How does a small protein grip a surface where greasy side chains sit right beside lysines and histidines? That was the problem posed by a mostly helical patch on HypA/HybF, a hydrogenase nickel incorporation protein from Bacteroidota. Covering exposed hydrocarbon is usually favorable, but taking water away from its polar neighbors has a cost.

The target sequence was: MIVKCKNCLPKEGIDIPDFAIAEKSKLMALTVQSPLHSTKYIIDNFKLSHRDAKYIVTHINKIYGQCNRCKFDHLDEEYMSCPECGALNFNWKTDNGGEI

The starting design, a 94-residue minibinder, was: SRKKIERKIKKVKKELEKELRKAYEKNGGNAKALLKALKKALRKGHRKLDSPYAQPLPEKDVDRFFKSEAKKGPLTLSHFLSIFRFTFGFLFGQ

Predicted complex (target, then binder):
Amino acid sequence: MIVKCKNCLPKEGIDIPDFAIAEKSKLMALTVQSPLHSTKYIIDNFKLSHRDAKYIVTHINKIYGQCNRCKFDHLDEEYMSCPECGALNFNWKTDNGGEI
Amino acid sequence: SRKKIERKIKKVKKELEKELRKAYEKNGGNAKALLKALKKALRKGHRKLDSPYAQPLPEKDVDRFFKSEAKKGPLTLSHFLSIFRFTFGFLFGQ
């Protein structure tokens, strides 16, 4: 699928894999601990470029509903721009907290 | 413009790469010395590029990533520069 960040290059966005729920949870955990390892993991396992892998990692939310860039905390869609600052958010739920 | 920013990033990357080649010549494969040189180079890049959109310098992540790579074997110049290019690309690349 195509995702687009107004403040990032390329301006046309990037095509991202259709991540499974387990993959989303792993990427969230890796990114919290080490964005550099998370980036390398994406390159190695999804065969993406360094640019596209960085584009993904820099937009993964740390906490569901909270913008990755500003204080807004009412995000309610999985892939959305923050209504306050316009930043792209990968607003994923954790596998231990997403349904519970 | 975007082309001006990209040219500046490329120029700074080349300058820092030259400094890291010299650091390798001085220190060889000494991992502690090379990590210190790497962090110094990344700090210099952060100052020189002075981008309002630059990521904060994640020194703990750089430490973890470098140490993980260094465990794979003795650091060659090629391997050391690949670590720099990867970390620099993450911080300042598009």

Every structure and outcome here came from computation, and none was measured in an experiment.

At the start, the binder's third helix laid Phe65 against the target's Leu36, His37 and Lys40, while its Asp61 hydrogen-bonded to target Ser34. From the fourth helix, Phe86 covered target Leu36, Thr39, Lys40 and His50, and Phe90 met target Pro35, Leu36, Thr39 and Lys54. Each candidate was made from, and compared with, the best design up to that point, which I'll call the template.

The first candidate, F90M/F92L, set against the template, was predicted to be a weaker binder. Both swaps lay in the fourth helix, where Phe90 had been well engaged and Phe92 had only grazed target Lys54. The candidate could not be placed reliably on the target, and neither swap could be blamed alone.

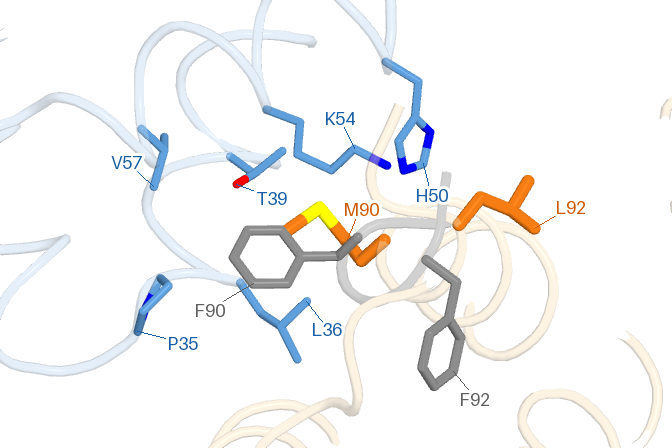
F90M/F92L is shown near target Pro35, Leu36, Thr39 and Lys54, with old side chains gray, new ones orange and target residues blue. Dashes in these pictures mark polar contacts in a single prediction; the discussion ignores those that don't recur across predictions.

Q94P, at the binder's last residue, was modelled as an affinity-enhancing change. Gln94 had brushed target Leu9 and Arg51, and proline kept only the light touch on Arg51. Elsewhere, the binder's loop residues Gln55 and Leu57 settled onto the target, the former on Thr58 and the latter on Pro35 and Leu36, while binder Asp61 gave up hydrogen bonds. Proline restricts the backbone, so a stiffer tail may have changed how the binder sat. This became the template.

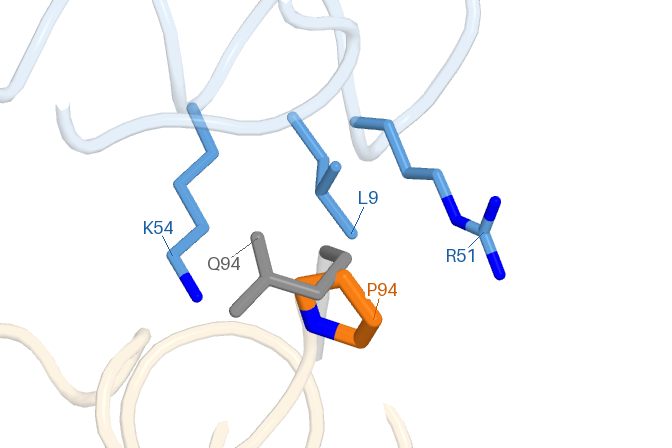
Q94P is shown with target Leu9, Arg51 and Lys54.

Following F65I, the binder was predicted to bind far more weakly. The ring of Phe65 had rested on target Leu36 and His37, and with isoleucine no dependable complex emerged. A short, branched side chain probably could not replace that flat face.

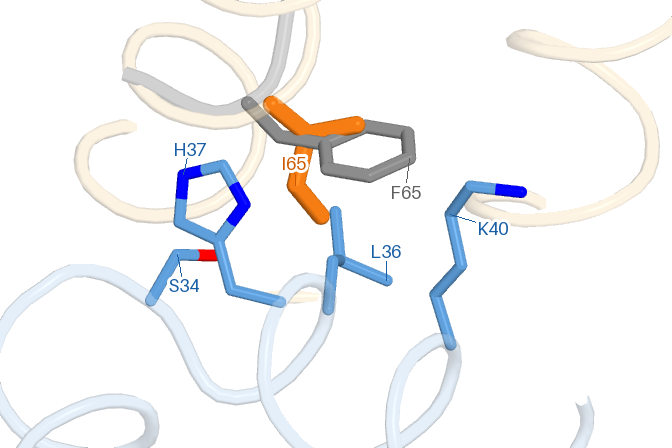
F65I is laid onto the earlier pose beside target Ser34, Leu36, His37 and Lys40.

The G89Y candidate was computed to be about equivalent to the template. In the fourth helix, tyrosine kept glycine's backbone hydrogen bond to target Lys54 and added a contact with target His50. There seemed to be room for a ring but little reward, and the template stayed as it was.

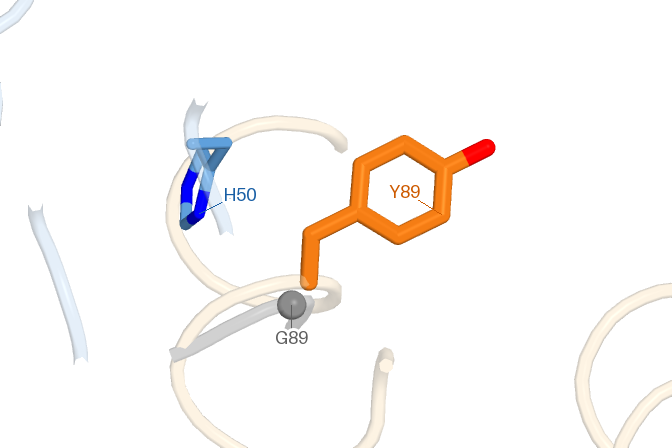
G89Y is shown next to target His50.

F92W was a strongly affinity-reducing change in the prediction. Binder Phe92 had hardly reached target Lys54, yet tryptophan left the whole arrangement uncertain. So faint a contact did not explain so large a loss.

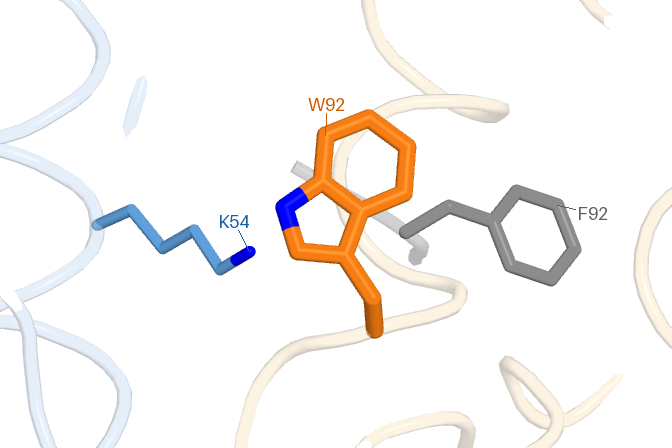
F92W is superimposed on the earlier pose near target Lys54.

After E69N, the binder was expected to hold the target far more weakly. Glu69, in the third helix, had no persistent target contact, and the asparagine version found no clear placement. The lost negative charge might have mattered near target Lys40, or asparagine might have weakened the helix, but the contacts established neither.

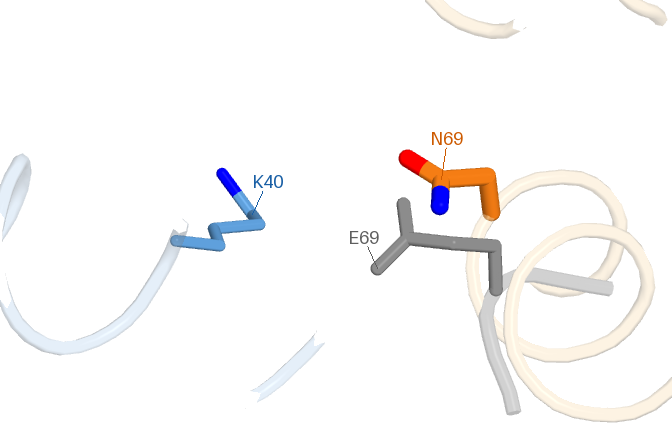
E69N is shown with target Lys40.

The F65W/F86Q candidate, set against the template, was a far weaker predicted binder. Binder Phe65 had covered target Leu36 and His37, while binder Phe86 had spanned target Leu36, Thr39, Lys40, Ile43 and His50. Enlarging one ring and trading the other for a polar amide left no trustworthy complex, and either swap could have been responsible.

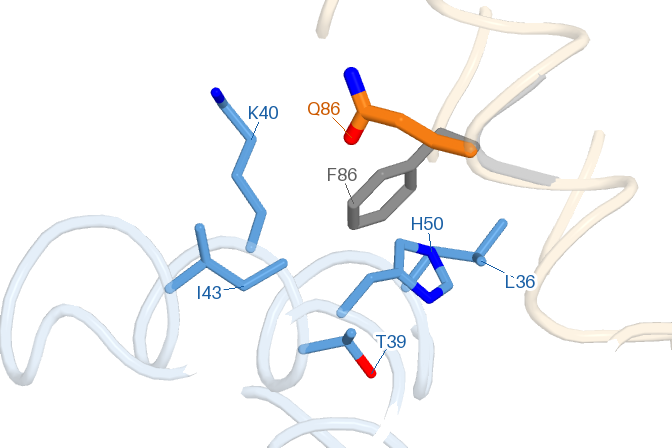
F86Q is laid onto the earlier pose among target Leu36, Thr39, Lys40, Ile43 and His50.

G93I, in the binder's tail, was computed to reduce affinity. Glycine's backbone had hydrogen-bonded to target Lys54, whereas isoleucine made no lasting contact. Binder Phe92 picked up such a bond, but binder Gln55 came away from target Lys54 and Thr58, and binder Leu57 from target Pro35. The tail may have needed a backbone shape that glycine adopts more easily.

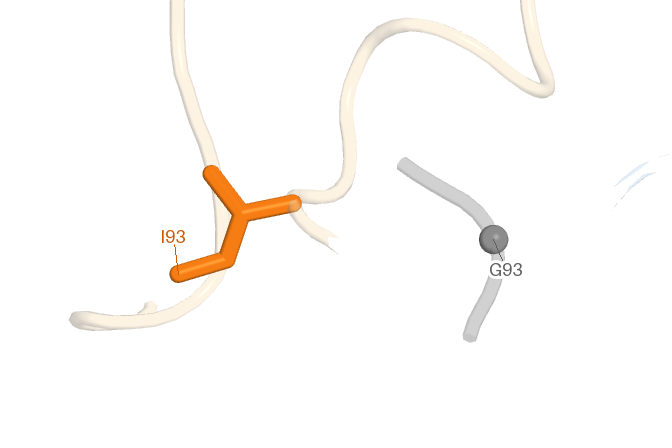
G93I is shown with the old binder laid onto the new pose and no target residue near enough to draw.

Following S68Y, predicted binding was far weaker. Ser68, in the third helix, had just skimmed target His37, and the tyrosine candidate had no well-defined position on the target. Its long, rigid side chain may have crowded that spot.

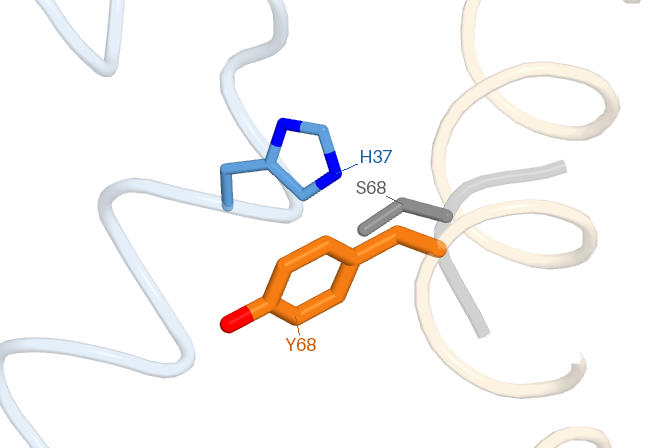
S68Y is shown beside target His37.

Compared with the template, Q55R/D61E was modelled as a much weaker binder. Binder Gln55 had lain against target Lys54 and Thr58, and binder Asp61 against target Ser34 and Pro35, with a backbone hydrogen bond to the serine. Both side chains grew longer, but there was no reliable structure to show what either then did.

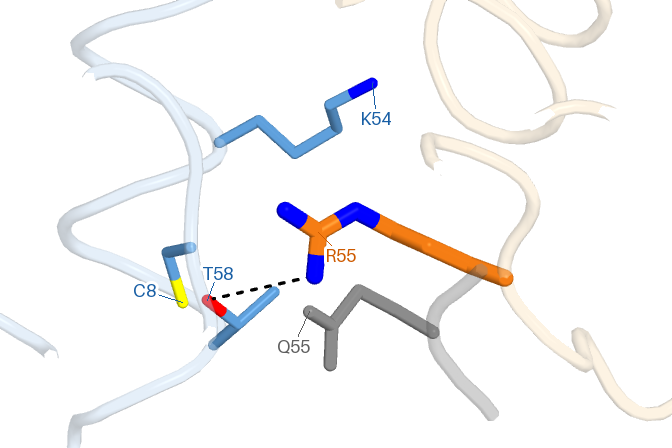
Q55R is shown with target Cys8, Lys54 and Thr58.

S68H was predicted to be roughly affinity-neutral. Histidine made fuller contact with target His37 than serine had, while binder Phe86 lost its backbone hydrogen bond to target His50. The position apparently tolerated a ring smaller than tyrosine's without profiting from it, and serine stayed.

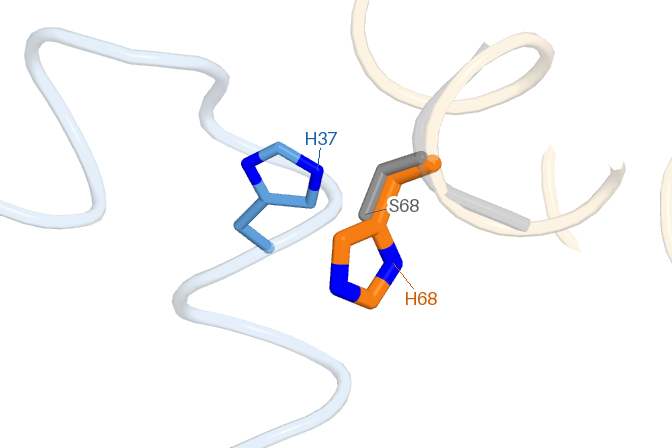
S68H is shown beside target His37.

Following F86H/G89Y, the binder was predicted to bind more strongly. His86 kept the old ring's contacts with target Leu36, Thr39 and Lys40, no longer leaned on target Ile43 or His50, and added a hydrogen bond to the backbone of Leu36. Binder Tyr89 now lay against His50. Since G89Y alone had made little difference, the gain probably came from histidine or from the pairing. Both swaps entered the template.

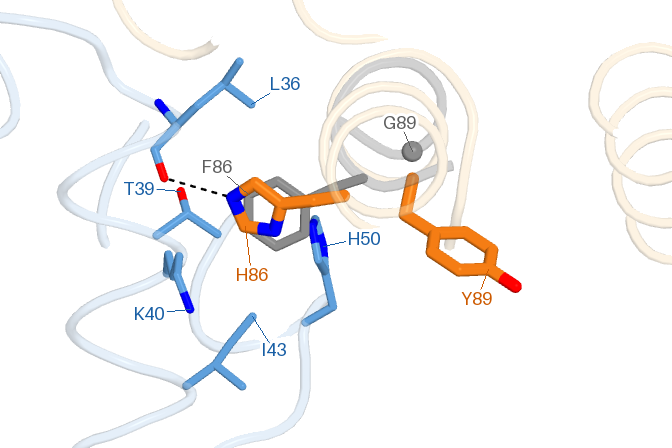
F86H/G89Y is shown among target Leu36, Thr39, Lys40, Ile43 and His50.

The Y89V/F90M candidate, set against this new template, was computed to be a far weaker binder. Valine still touched target His50, and methionine still met target Pro35, Leu36 and Lys54, but it missed the phenylalanine's contact with target Thr58. Binder His86 also lost its hold on target Leu36. A flexible chain at position 90 may have braced the interface less well than a ring, though the valine could have contributed too.

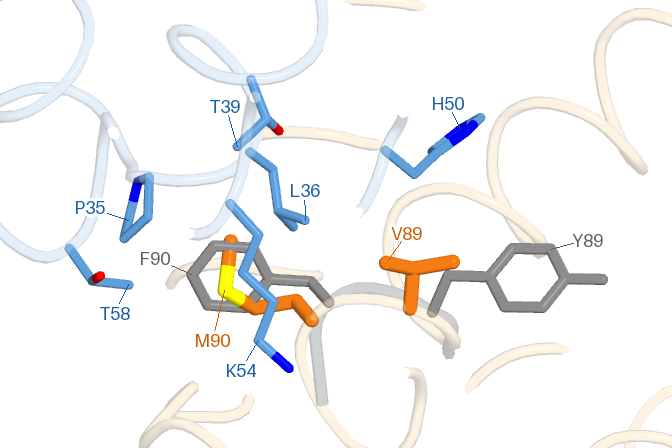
Y89V/F90M is shown with target Pro35, Leu36, His50, Lys54 and Thr58.

Q55R on its own was an essentially affinity-neutral change in the prediction. Arginine preserved the loop's contacts with target Lys54 and Thr58, hydrogen-bonded to that threonine and reached target Cys8. Perhaps the cost of pinning down a long side chain offset those gains, and the swap was not kept. It also cast suspicion on D61E in the earlier pair, although the template had changed since.

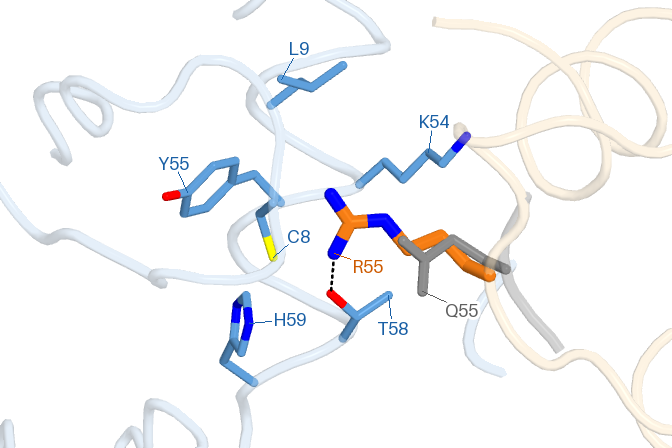
Q55R is shown near target Cys8, Leu9, Lys54 and Thr58.

With H86W/F90V, the binder was expected to bind much more weakly. Tryptophan put a bulky double ring where histidine had bonded to the backbone of target Leu36, while valine shortened a side chain that had stretched from target Pro35 to Thr58. No convincing complex resulted, so crowding at one position could not be separated from a gap at the other.

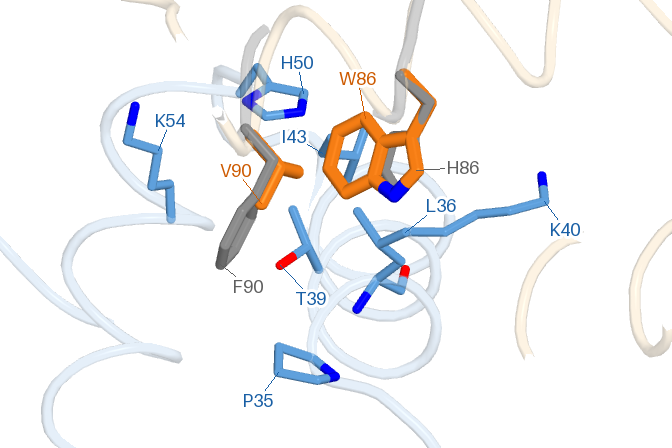
H86W/F90V is laid onto the earlier pose near target Pro35, Leu36, Thr39, Lys40 and Lys54.

The F65H candidate was a far weaker predicted binder than the template. Histidine stayed on target Leu36 and His37 and gained a hydrogen bond to target Ser34, but lost the contact with target Lys40. Binder Asp61 also left Ser34, and binder Phe90 left target Thr58. The new polar bond seemed a poor exchange for a larger, greasier ring.

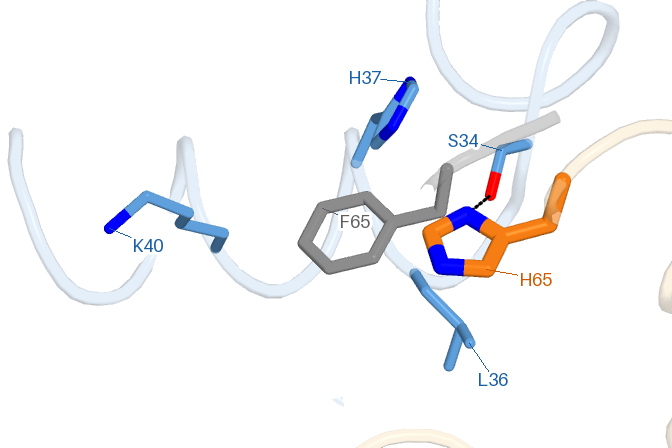
F65H is shown with target Ser34, Leu36, His37 and Lys40.

L57V/H86W was modelled as a sharply affinity-reducing change. The binder's Leu57 had reached from its loop to target Pro35 and Leu36, and its His86 had sat against target Leu36, Thr39 and Lys40. The new contacts could not be assigned with confidence. Tryptophan at position 86 had now appeared in two heavy losses, each time with another swap.

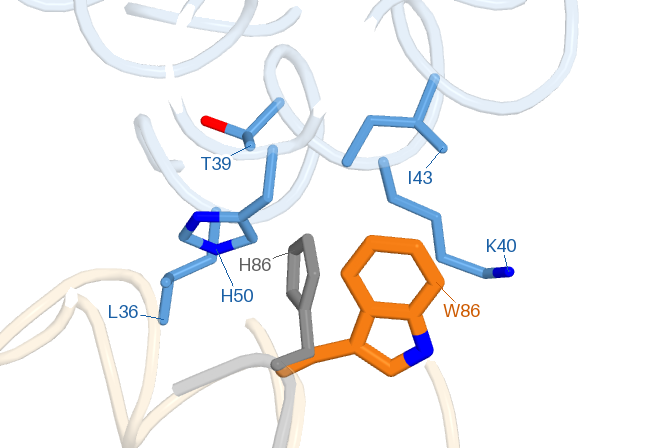
H86W is shown among target Leu36, Thr39, Lys40, Ile43 and His50.

Following H86V, the binder was predicted to bind more strongly. Valine gave up the hydrogen bonds to target Leu36 and His50 and rested only on target Thr39 and Lys40, while binder Ser68 gained a hydrogen bond to target His37. A compact side chain may have let the neighboring helix seat better, and histidine's hydrogen bond was apparently dispensable. This became the template.

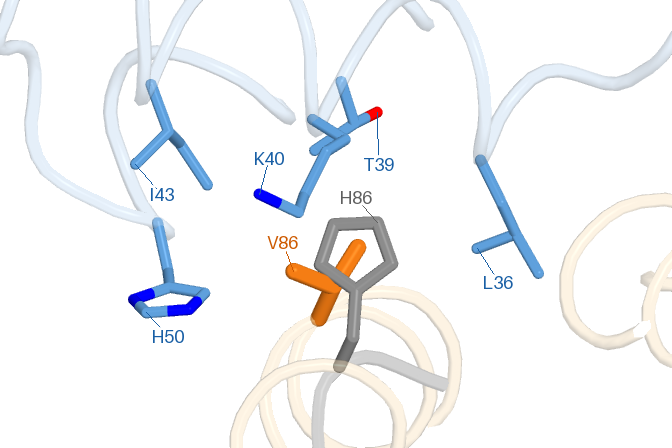
H86V is shown among target Leu36, Thr39, Lys40, Ile43 and His50.

The F65L candidate, set against that template, was computed to be a far weaker binder. Leucine kept contact with target Leu36 and His37 but not Lys40, the binder shifted, and its Ser68 lost the hydrogen bond to His37. Greasiness alone did not appear to replace phenylalanine's shape and reach.

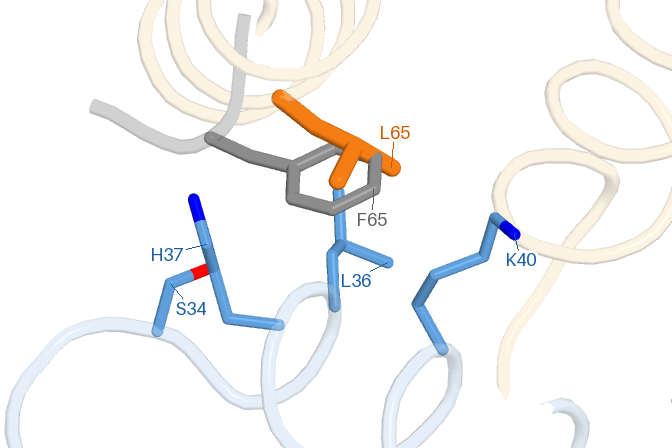
F65L is shown with target Ser34, Leu36, His37 and Lys40.

The best design overall was therefore the H86V candidate, which differed from the start by F86V/G89Y/Q94P and ranked far above it in predicted binding.

Its sequence was: SRKKIERKIKKVKKELEKELRKAYEKNGGNAKALLKALKKALRKGHRKLDSPYAQPLPEKDVDRFFKSEAKKGPLTLSHFLSIFRVTFYFLFGP

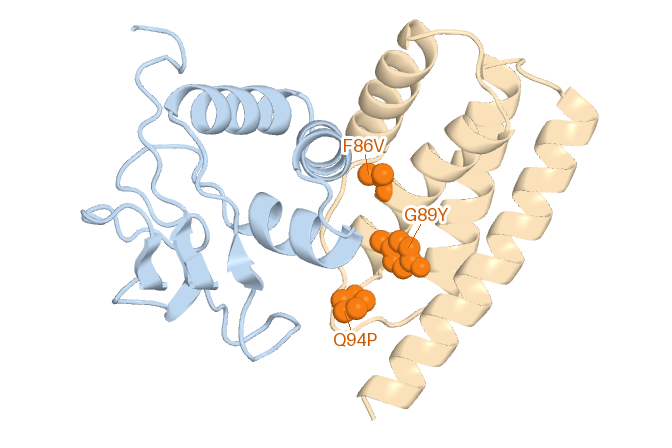
The whole final complex is shown with the target pale blue, the binder pale orange and the side chains of F86V/G89Y/Q94P as orange spheres.

So what did this target want? The predictions favored a hydrophobic cover around its Pro35 and Leu36, supplied by the binder's Leu57, Phe65, Thr87 and Phe90. The case for phenylalanine was clearest at binder position 65, where isoleucine, leucine and histidine each cost a great deal. Phe90 also looked worth keeping, though it was only ever replaced alongside another residue. At binder position 86, compact valine against target Thr39 and Lys40 did best, with binder Tyr89 covering target His50.

Around that core, the predictions favored serine or histidine at binder position 68, facing target His37, and a tail of Gly93 and Pro94 beside target Lys54 and Arg51. They argued against tyrosine at binder position 68, asparagine in place of Glu69, tryptophan in place of Phe92 and isoleucine in place of Gly93, and less directly against tryptophan at 86 and glutamate at 61. On the whole, they appeared to favor a side chain of suitable size and shape over one that merely added a hydrogen bond.